A glutamate, with an arginine on either side, stands out on a helical surface otherwise rich in alanine, leucine and proline. This surface belongs to the target, a DUF1697 domain-containing protein from Paracoccaceae, and a 69-residue minibinder faces it with two helices. All structures and binding effects here are predicted by computer, and none has been measured.

Target sequence: MNQTEARAVLLRGVNVGGANRLPMAGFRGLLEALGLRDVETFIQSGNAVFAGGPPDAALAPAIREAIRAAHGFAPEVFLLRLPALEAALDHPFGPEADPARIHAVFLADPAPAFDEARLLALRQDEAWCLRPGLLLLHTPSGLGRSKPAAALPRALRTPQTARNLKTVAALAGLLRSRSREDGAG

Starting binder: QKFTYETMKEEMRNFKAEFEEYAKDEKDPEKAKENYRVLVKGLKRLFRKKAKENGLDDGHDLDFEDDEL

Modelled complex:
């Protein structure tokens, strides 16, 4: 039984440019309505941590439907555990790389076809590393100006959502404190 | 798309079908049934709240025979 192992939920594309509005108090409430415990949201981009609940295959569709019921849209839902967040923090871009300029791109398909030639044709100062279920992307000049970043949906044809490593570290910290509490009891 | 009782019924039917596909591979069918009941209870509560916010009569029965897997 994995009720002591906390999970993070990340939503694709909420609260972006005035579209797909999801107040975080509402997000907390719908997660609690589904029976999840110890819910804490983090920033406005659709992140939360929680304990309990059914396996990912049952929970992800339920969260999608809960958001549809409450807010009228159905975002992609990503469920992650501490080891996946810690793996994303272990990046190959050197100790001086700014974590705000490194993004973990979480992938629904753990082994998607990767049209890397498309990214290489567009590359300026970017670097990336593909791992199972995760692409790490370093954009020294910023994500919004990066042509390789903009090409990722076509280069990795699977649902995906990106967070910078400052956000990933914060979520990992929230999961660690929940793990230590359960381990101490 | 407009929020209606018919769209709520369709969404609940779709959720049940998706859960049934997941549950086919579950080794503990009683735990799958309990997980389903908890999730459906939460979803129905959210649908009732949305129906009230949209001025729909909450006297409508939202029981879509989706309480059991």
């Amino acid at each position: 039984m994995n009720q002591t192992e906390a999970r993070a939920v990340l939503l694709r594309g909420v609260n972006v440019g005035g579209a797909n509005r999801l107040p975080m108090a509402g997000f907390r409430g719908l997660l609690e309505a589904l029976g999840l415990r110890d819910v804490e949201t983090f920033i406005q981009s659709g992140n939360a941590v929680f304990a309990g609940g059914p396996p990912d295959a049952a929970l992800a569709p339920a969260i999608r439907e809960a958001i549809r019921a409450a807010h009228g849209f159905a975002p992609e839902v990503f469920l992650l555990r501490l080891p996946a967040l810690e793996a994303a923090l272990d990046h190959p871009f050197g100790p001086e790389a700014d974590p705000a300029r490194i993004h973990a791109v979480f992938l629904a398909d753990p082994a998607p076809a990767f049209d890397e030639a498309r990214l290489l044709a567009l590359r300026q100062d970017e670097a990336w590393c593909l791992r199972p279920g995760l692409l790490l992307l370093h954009t020294p000049s910023g994500l919004g100006r990066s042509k390789p970043a903009a090409a990722l949906p076509r280069a990795l044809r699977t649902p995906q959502t990106a967070r910078n490593l400052k956000t990933v570290a914060a979520l990992a910290g929230l999961l660690r404190s929940r793990s230590r509490e359960d381990g101490a009891g | 798309q407009k929020f209606t009782y018919e769209t709520m019924k369709e969404e609940m039917r779709n959720f049940k079908a998706e859960f049934e596909e997941y549950a086919k591979d579950e080794k503990d069918p009683e735990k799958a049934k309990e997980n389903y009941r908890v999730l459906v209870k939460g979803l129905k509560r959210l649908f009732r709240k949305k129906a009230k916010e949209n001025g729909l009569d909450d006297g409508h029965d939202l029981d879509f025979e989706d309480d059991e897997l």

Each variant carries one replacement in the binder and is compared with the parent sequence, the best design up to that point.

Choose one label for the predicted effect of L46Y: beneficial, detrimental, or neutral.

Result: Detrimental, by a large margin. In the binder's second helix, L46 rests against target L30, A33 and A66. With tyrosine, no reliable complex emerges, perhaps because this nonpolar patch cannot accommodate a bulky ring and its hydroxyl.

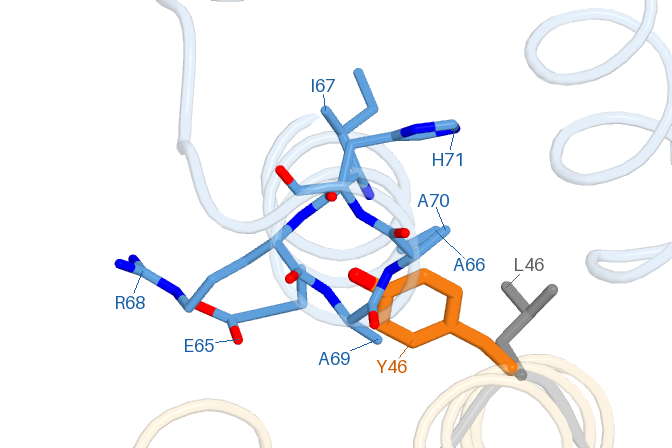
L46Y overlaid on the parent's pose near target A66, A69 and A70, with the old side chain gray, the new one orange and target residues blue. Only one of the repeated predictions is pictured each time, with dashes for its possible hydrogen bonds; the text counts only contacts that most of the models share.

Is the V38W variant predicted to weaken or strengthen association with the target?

Result: It weakens it. V38, in the second helix, only grazes target L34 and G35, whereas tryptophan lies against them and reaches G53 and P54. Among other shifts, binder R45 gains a hydrogen bond to the target's A33 backbone, but binder Y22, L39 and L43 lose contact with target P55, L34 and E65, respectively. The ring may gain its contacts at the expense of existing packing.

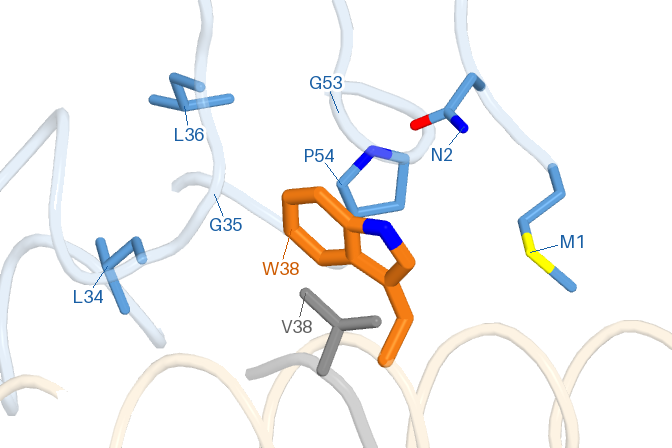
V38W beside target L34, G35, G53 and P54.

Does Y22F disrupt the binder's modelled association with the target?

Result: Yes, severely. Y22, in the first helix, covers target P55, A57 and A58, and phenylalanine does the same. The missing hydroxyl seems to matter, but the contacts do not show why.

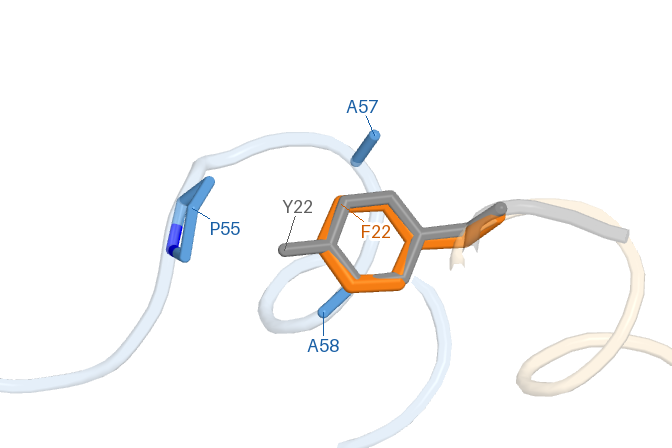
Y22F with target P55, A57 and A58.

Does predicted binding get worse or better with the F15W variant?

Result: Much worse, most likely. F15, in the first helix, sits against target P61, A62 and E65, while the tryptophan variant has no dependable placement. The larger ring may be too much for a space so close to the target helix.

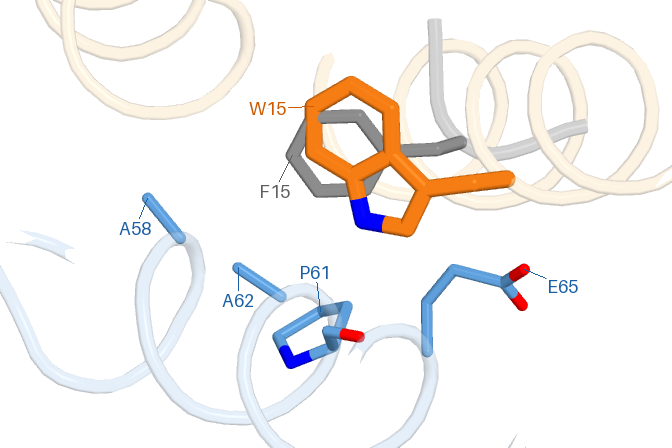
F15W near target P61, A62 and E65.

Estimate whether Y22D improves, impairs, or maintains predicted binding.

Result: It likely impairs it greatly. Tyrosine's packing on target P55, A57 and A58 gives way to an uncertain binding arrangement. A short, charged aspartate is probably a poor cover for proline and alanine.

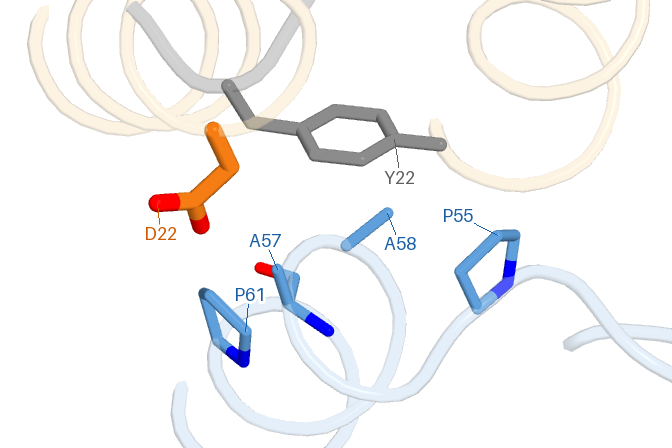
Y22D overlaid on the parent's pose near target P55, A57 and A58.

Is K50I expected to be beneficial, detrimental, or neutral?

Result: Detrimental. K50, in the second helix, leans on target A69. Isoleucine keeps that contact and adds A70, while binder E18 comes near the similarly charged target E65. That repulsion may contribute, or this edge of the site may suit a flexible, polar side chain.

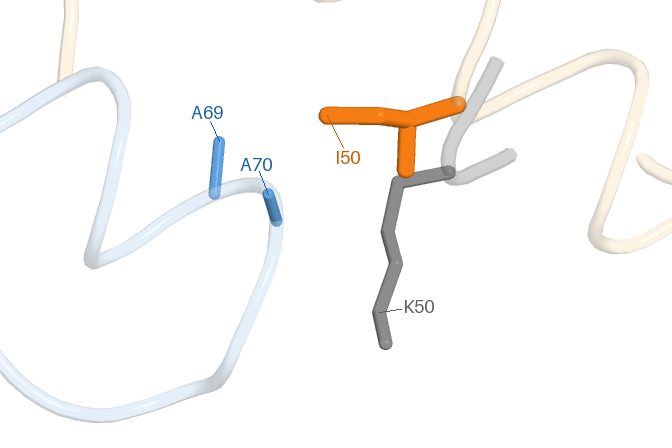
K50I beside target A69 and A70.

Does the K31F variant weaken or strengthen the computed association?

Result: It weakens it sharply. K31, in the second helix, only brushes target M1, yet with phenylalanine the binder cannot be placed with confidence. Such a marginal contact does not explain so large a loss.

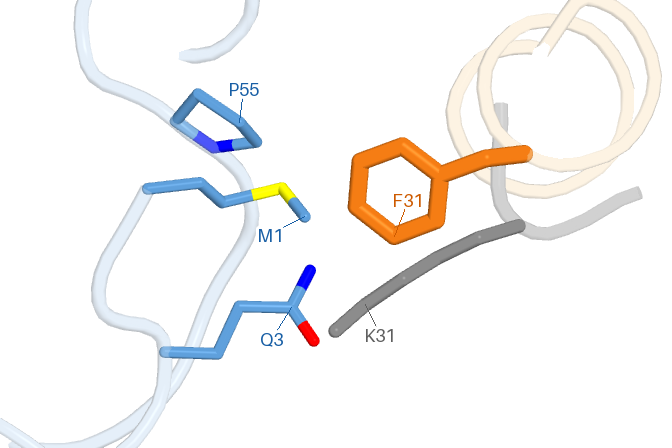
K31F near target M1, Q3 and P55.

Is F15Y predicted to disrupt association with the target?

Result: Yes, badly. Where phenylalanine fits against target P61, A62 and E65, tyrosine yields no trustworthy complex. Like tryptophan, it adds both bulk and a polar group, suggesting that the space has little tolerance for such additions.

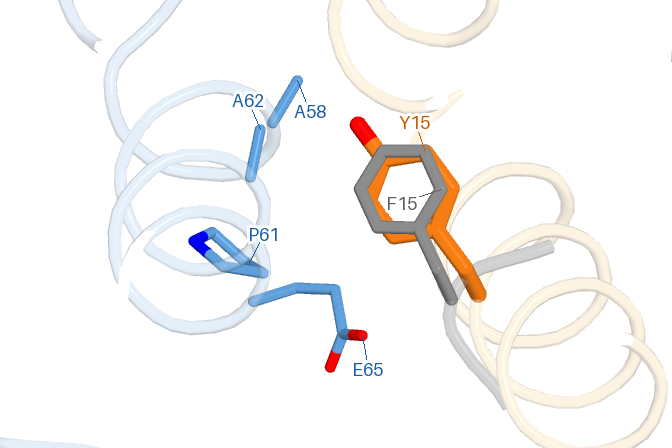
F15Y near target P61, A62 and E65.

Should we expect binding to get worse or better with the Y22V variant?

Result: Worse, most likely. Valine retains tyrosine's contacts with target A57 and A58 but falls short of P55. Lost reach cannot be the whole story at this position, since phenylalanine keeps the P55 contact and suffers a larger setback.

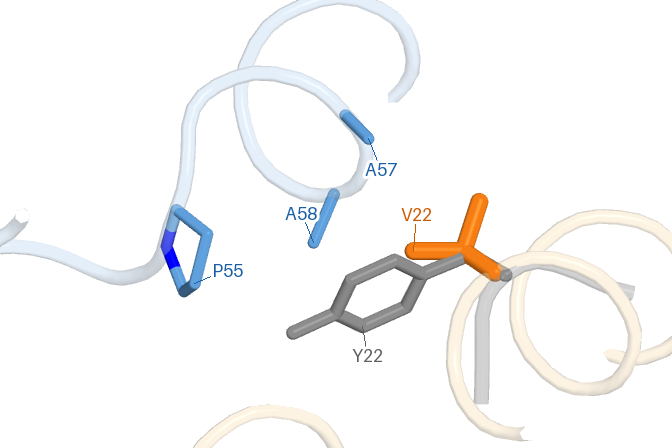
Y22V with target P55, A57 and A58.

Estimate whether E11S improves, impairs, or maintains modelled binding.

Result: It likely improves it. E11, in the first helix, lies against target R68 but brings its negative charge close to target E65. Serine gives up R68 and instead nestles against E65, forming a hydrogen bond. Elsewhere, binder N14 and K50 gain contact with target E65 and A70, while binder L43 and L46 lose contact with E65 and A66, respectively. Trading repulsion for a hydrogen bond plausibly explains the gain, and E11S joins the parent sequence.

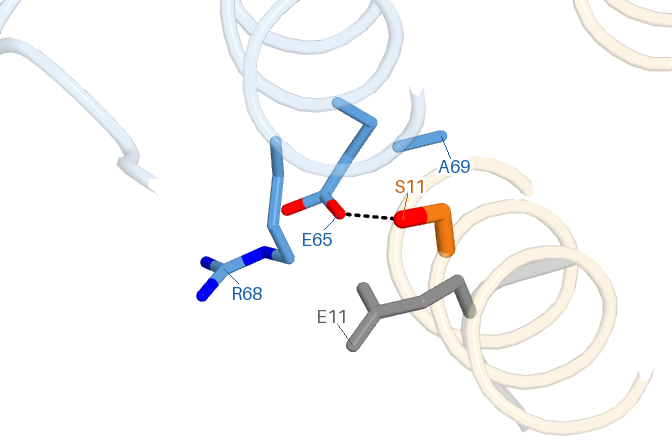
E11S with target E65, R68 and A69.

Choose one label for the computed effect of F3I: beneficial, detrimental, or neutral.

Result: Beneficial. F3, in the binder's N-terminal loop, makes no lasting contact with the target, whereas isoleucine settles against target A70 and H71. The compact, branched side chain may fit this helix end more easily and help secure the loop. The parent sequence now carries both E11S and F3I.

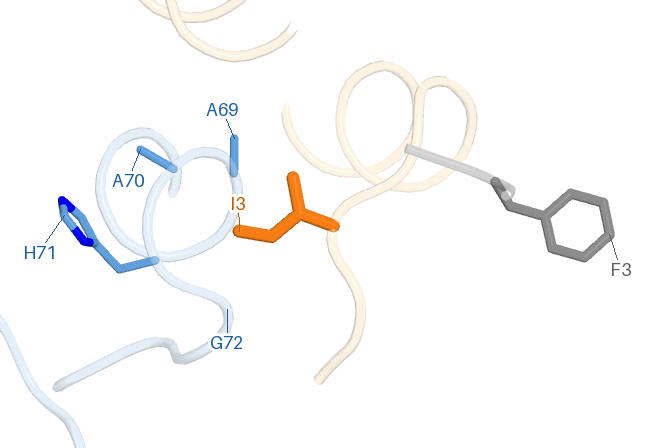
F3I near target A70, H71 and G72, with the earlier binder overlaid on the variant's pose.

Is the N35E variant expected to weaken or strengthen association?

Result: It weakens it considerably. N35, in the second helix, rests on target P54, and so does glutamate. The longer side chain may place its charge awkwardly, though the unchanged contact leaves the cause open.

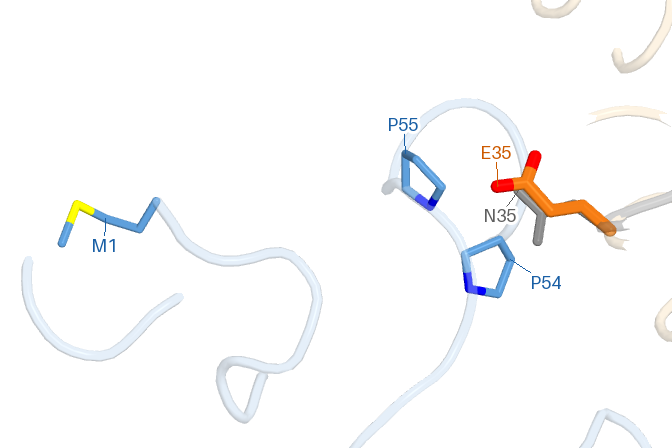
N35E near target M1, P54 and P55.

Does E18D disrupt the predicted association?

Result: No, association is essentially unaffected. E18, in the first helix, touches target P61 and forms a salt bridge with target R64. Aspartate preserves both, so the shorter acid apparently reaches far enough. The parent sequence keeps E18.

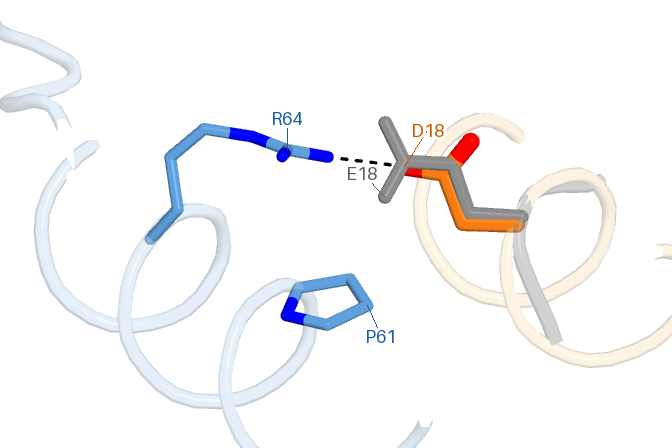
E18D with target P61 and R64.

Does computed binding get worse or better with the K31Y variant?

Result: Most likely neither. In the current parent sequence, K31 lies against target M1. Tyrosine keeps that contact, hydrogen-bonds to the M1 backbone and reaches target P55, without a clear gain, so K31 stays. The hydroxyl might explain why tyrosine is tolerated where phenylalanine is not, but the two replacements are made in different parent sequences.

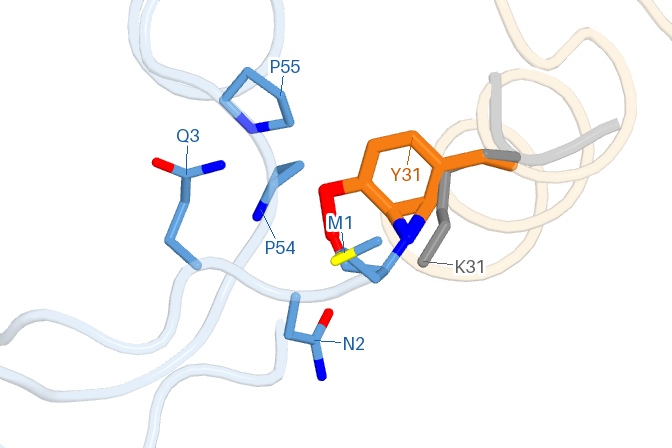
K31Y near target M1, P54 and P55.

Estimate whether N35D improves, impairs, or maintains predicted binding.

Result: It likely maintains it. Aspartate, close to asparagine in size, keeps the contact with target P54. Since it carries the same charge as glutamate, the penalty for N35E probably involves length rather than charge alone. The parent sequence retains N35.

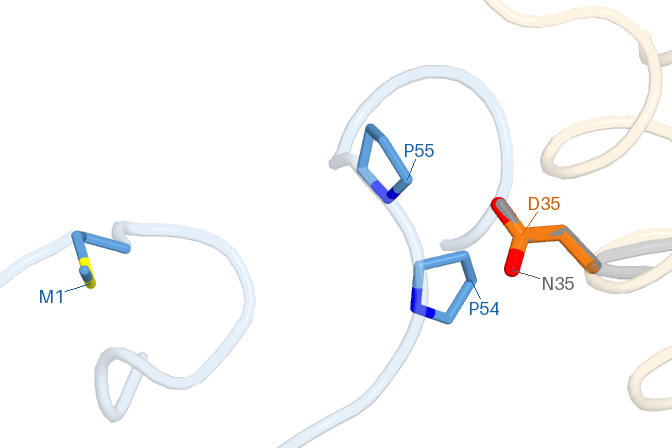
N35D near target M1, P54 and P55.

The best design overall combines E11S and F3I. It is predicted to bind far better than the starting binder, and its interface is modelled with confidence.

Final binder: QKITYETMKESMRNFKAEFEEYAKDEKDPEKAKENYRVLVKGLKRLFRKKAKENGLDDGHDLDFEDDEL

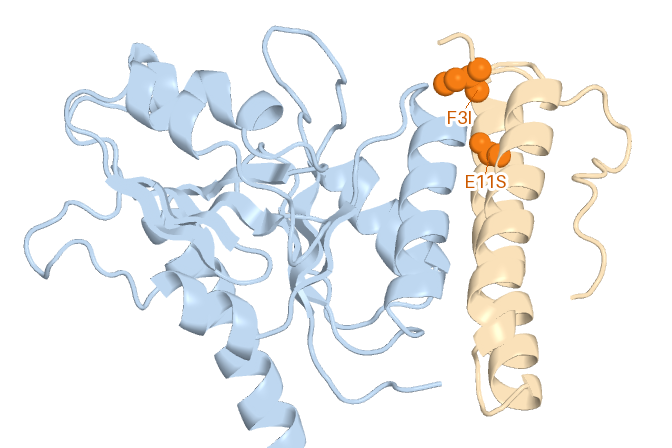
The final complex, with the target pale blue, the binder pale orange and the side chains that differ from the start shown as orange spheres.

For this target, the predictions favor closely fitted nonpolar side chains over its alanines, leucines and prolines. Binder F15 covers target P61 and A62, Y22 covers P55, A57 and A58, and L46 meets L30 and A33. None of the alternatives tried matches these residues. Binder F19, L39, L43 and F47 complete the packing, although they remain untested. In the loop, isoleucine at position 3 suits target A70 and H71, with binder Q1 forming a backbone hydrogen bond to target G72 nearby.

Around this core, the models favor neutral hydrogen-bond donors facing target E65, as binder S11 and N14 provide. Either acid serves at position 18 opposite target R64, and a short polar residue, asparagine or aspartate, serves at 35 against target P54. Lysine suits position 50, where it hydrogen-bonds to the target's A70 backbone in the final design, and lysine or tyrosine suits 31.

The predictions argue against glutamate at binder positions 11 and 35, larger rings at 15, bulky aromatics at 38 and 46, phenylalanine at 31, isoleucine at 50, and giving up the tyrosine at 22. Extra contacts alone do not ensure better predicted binding on this surface.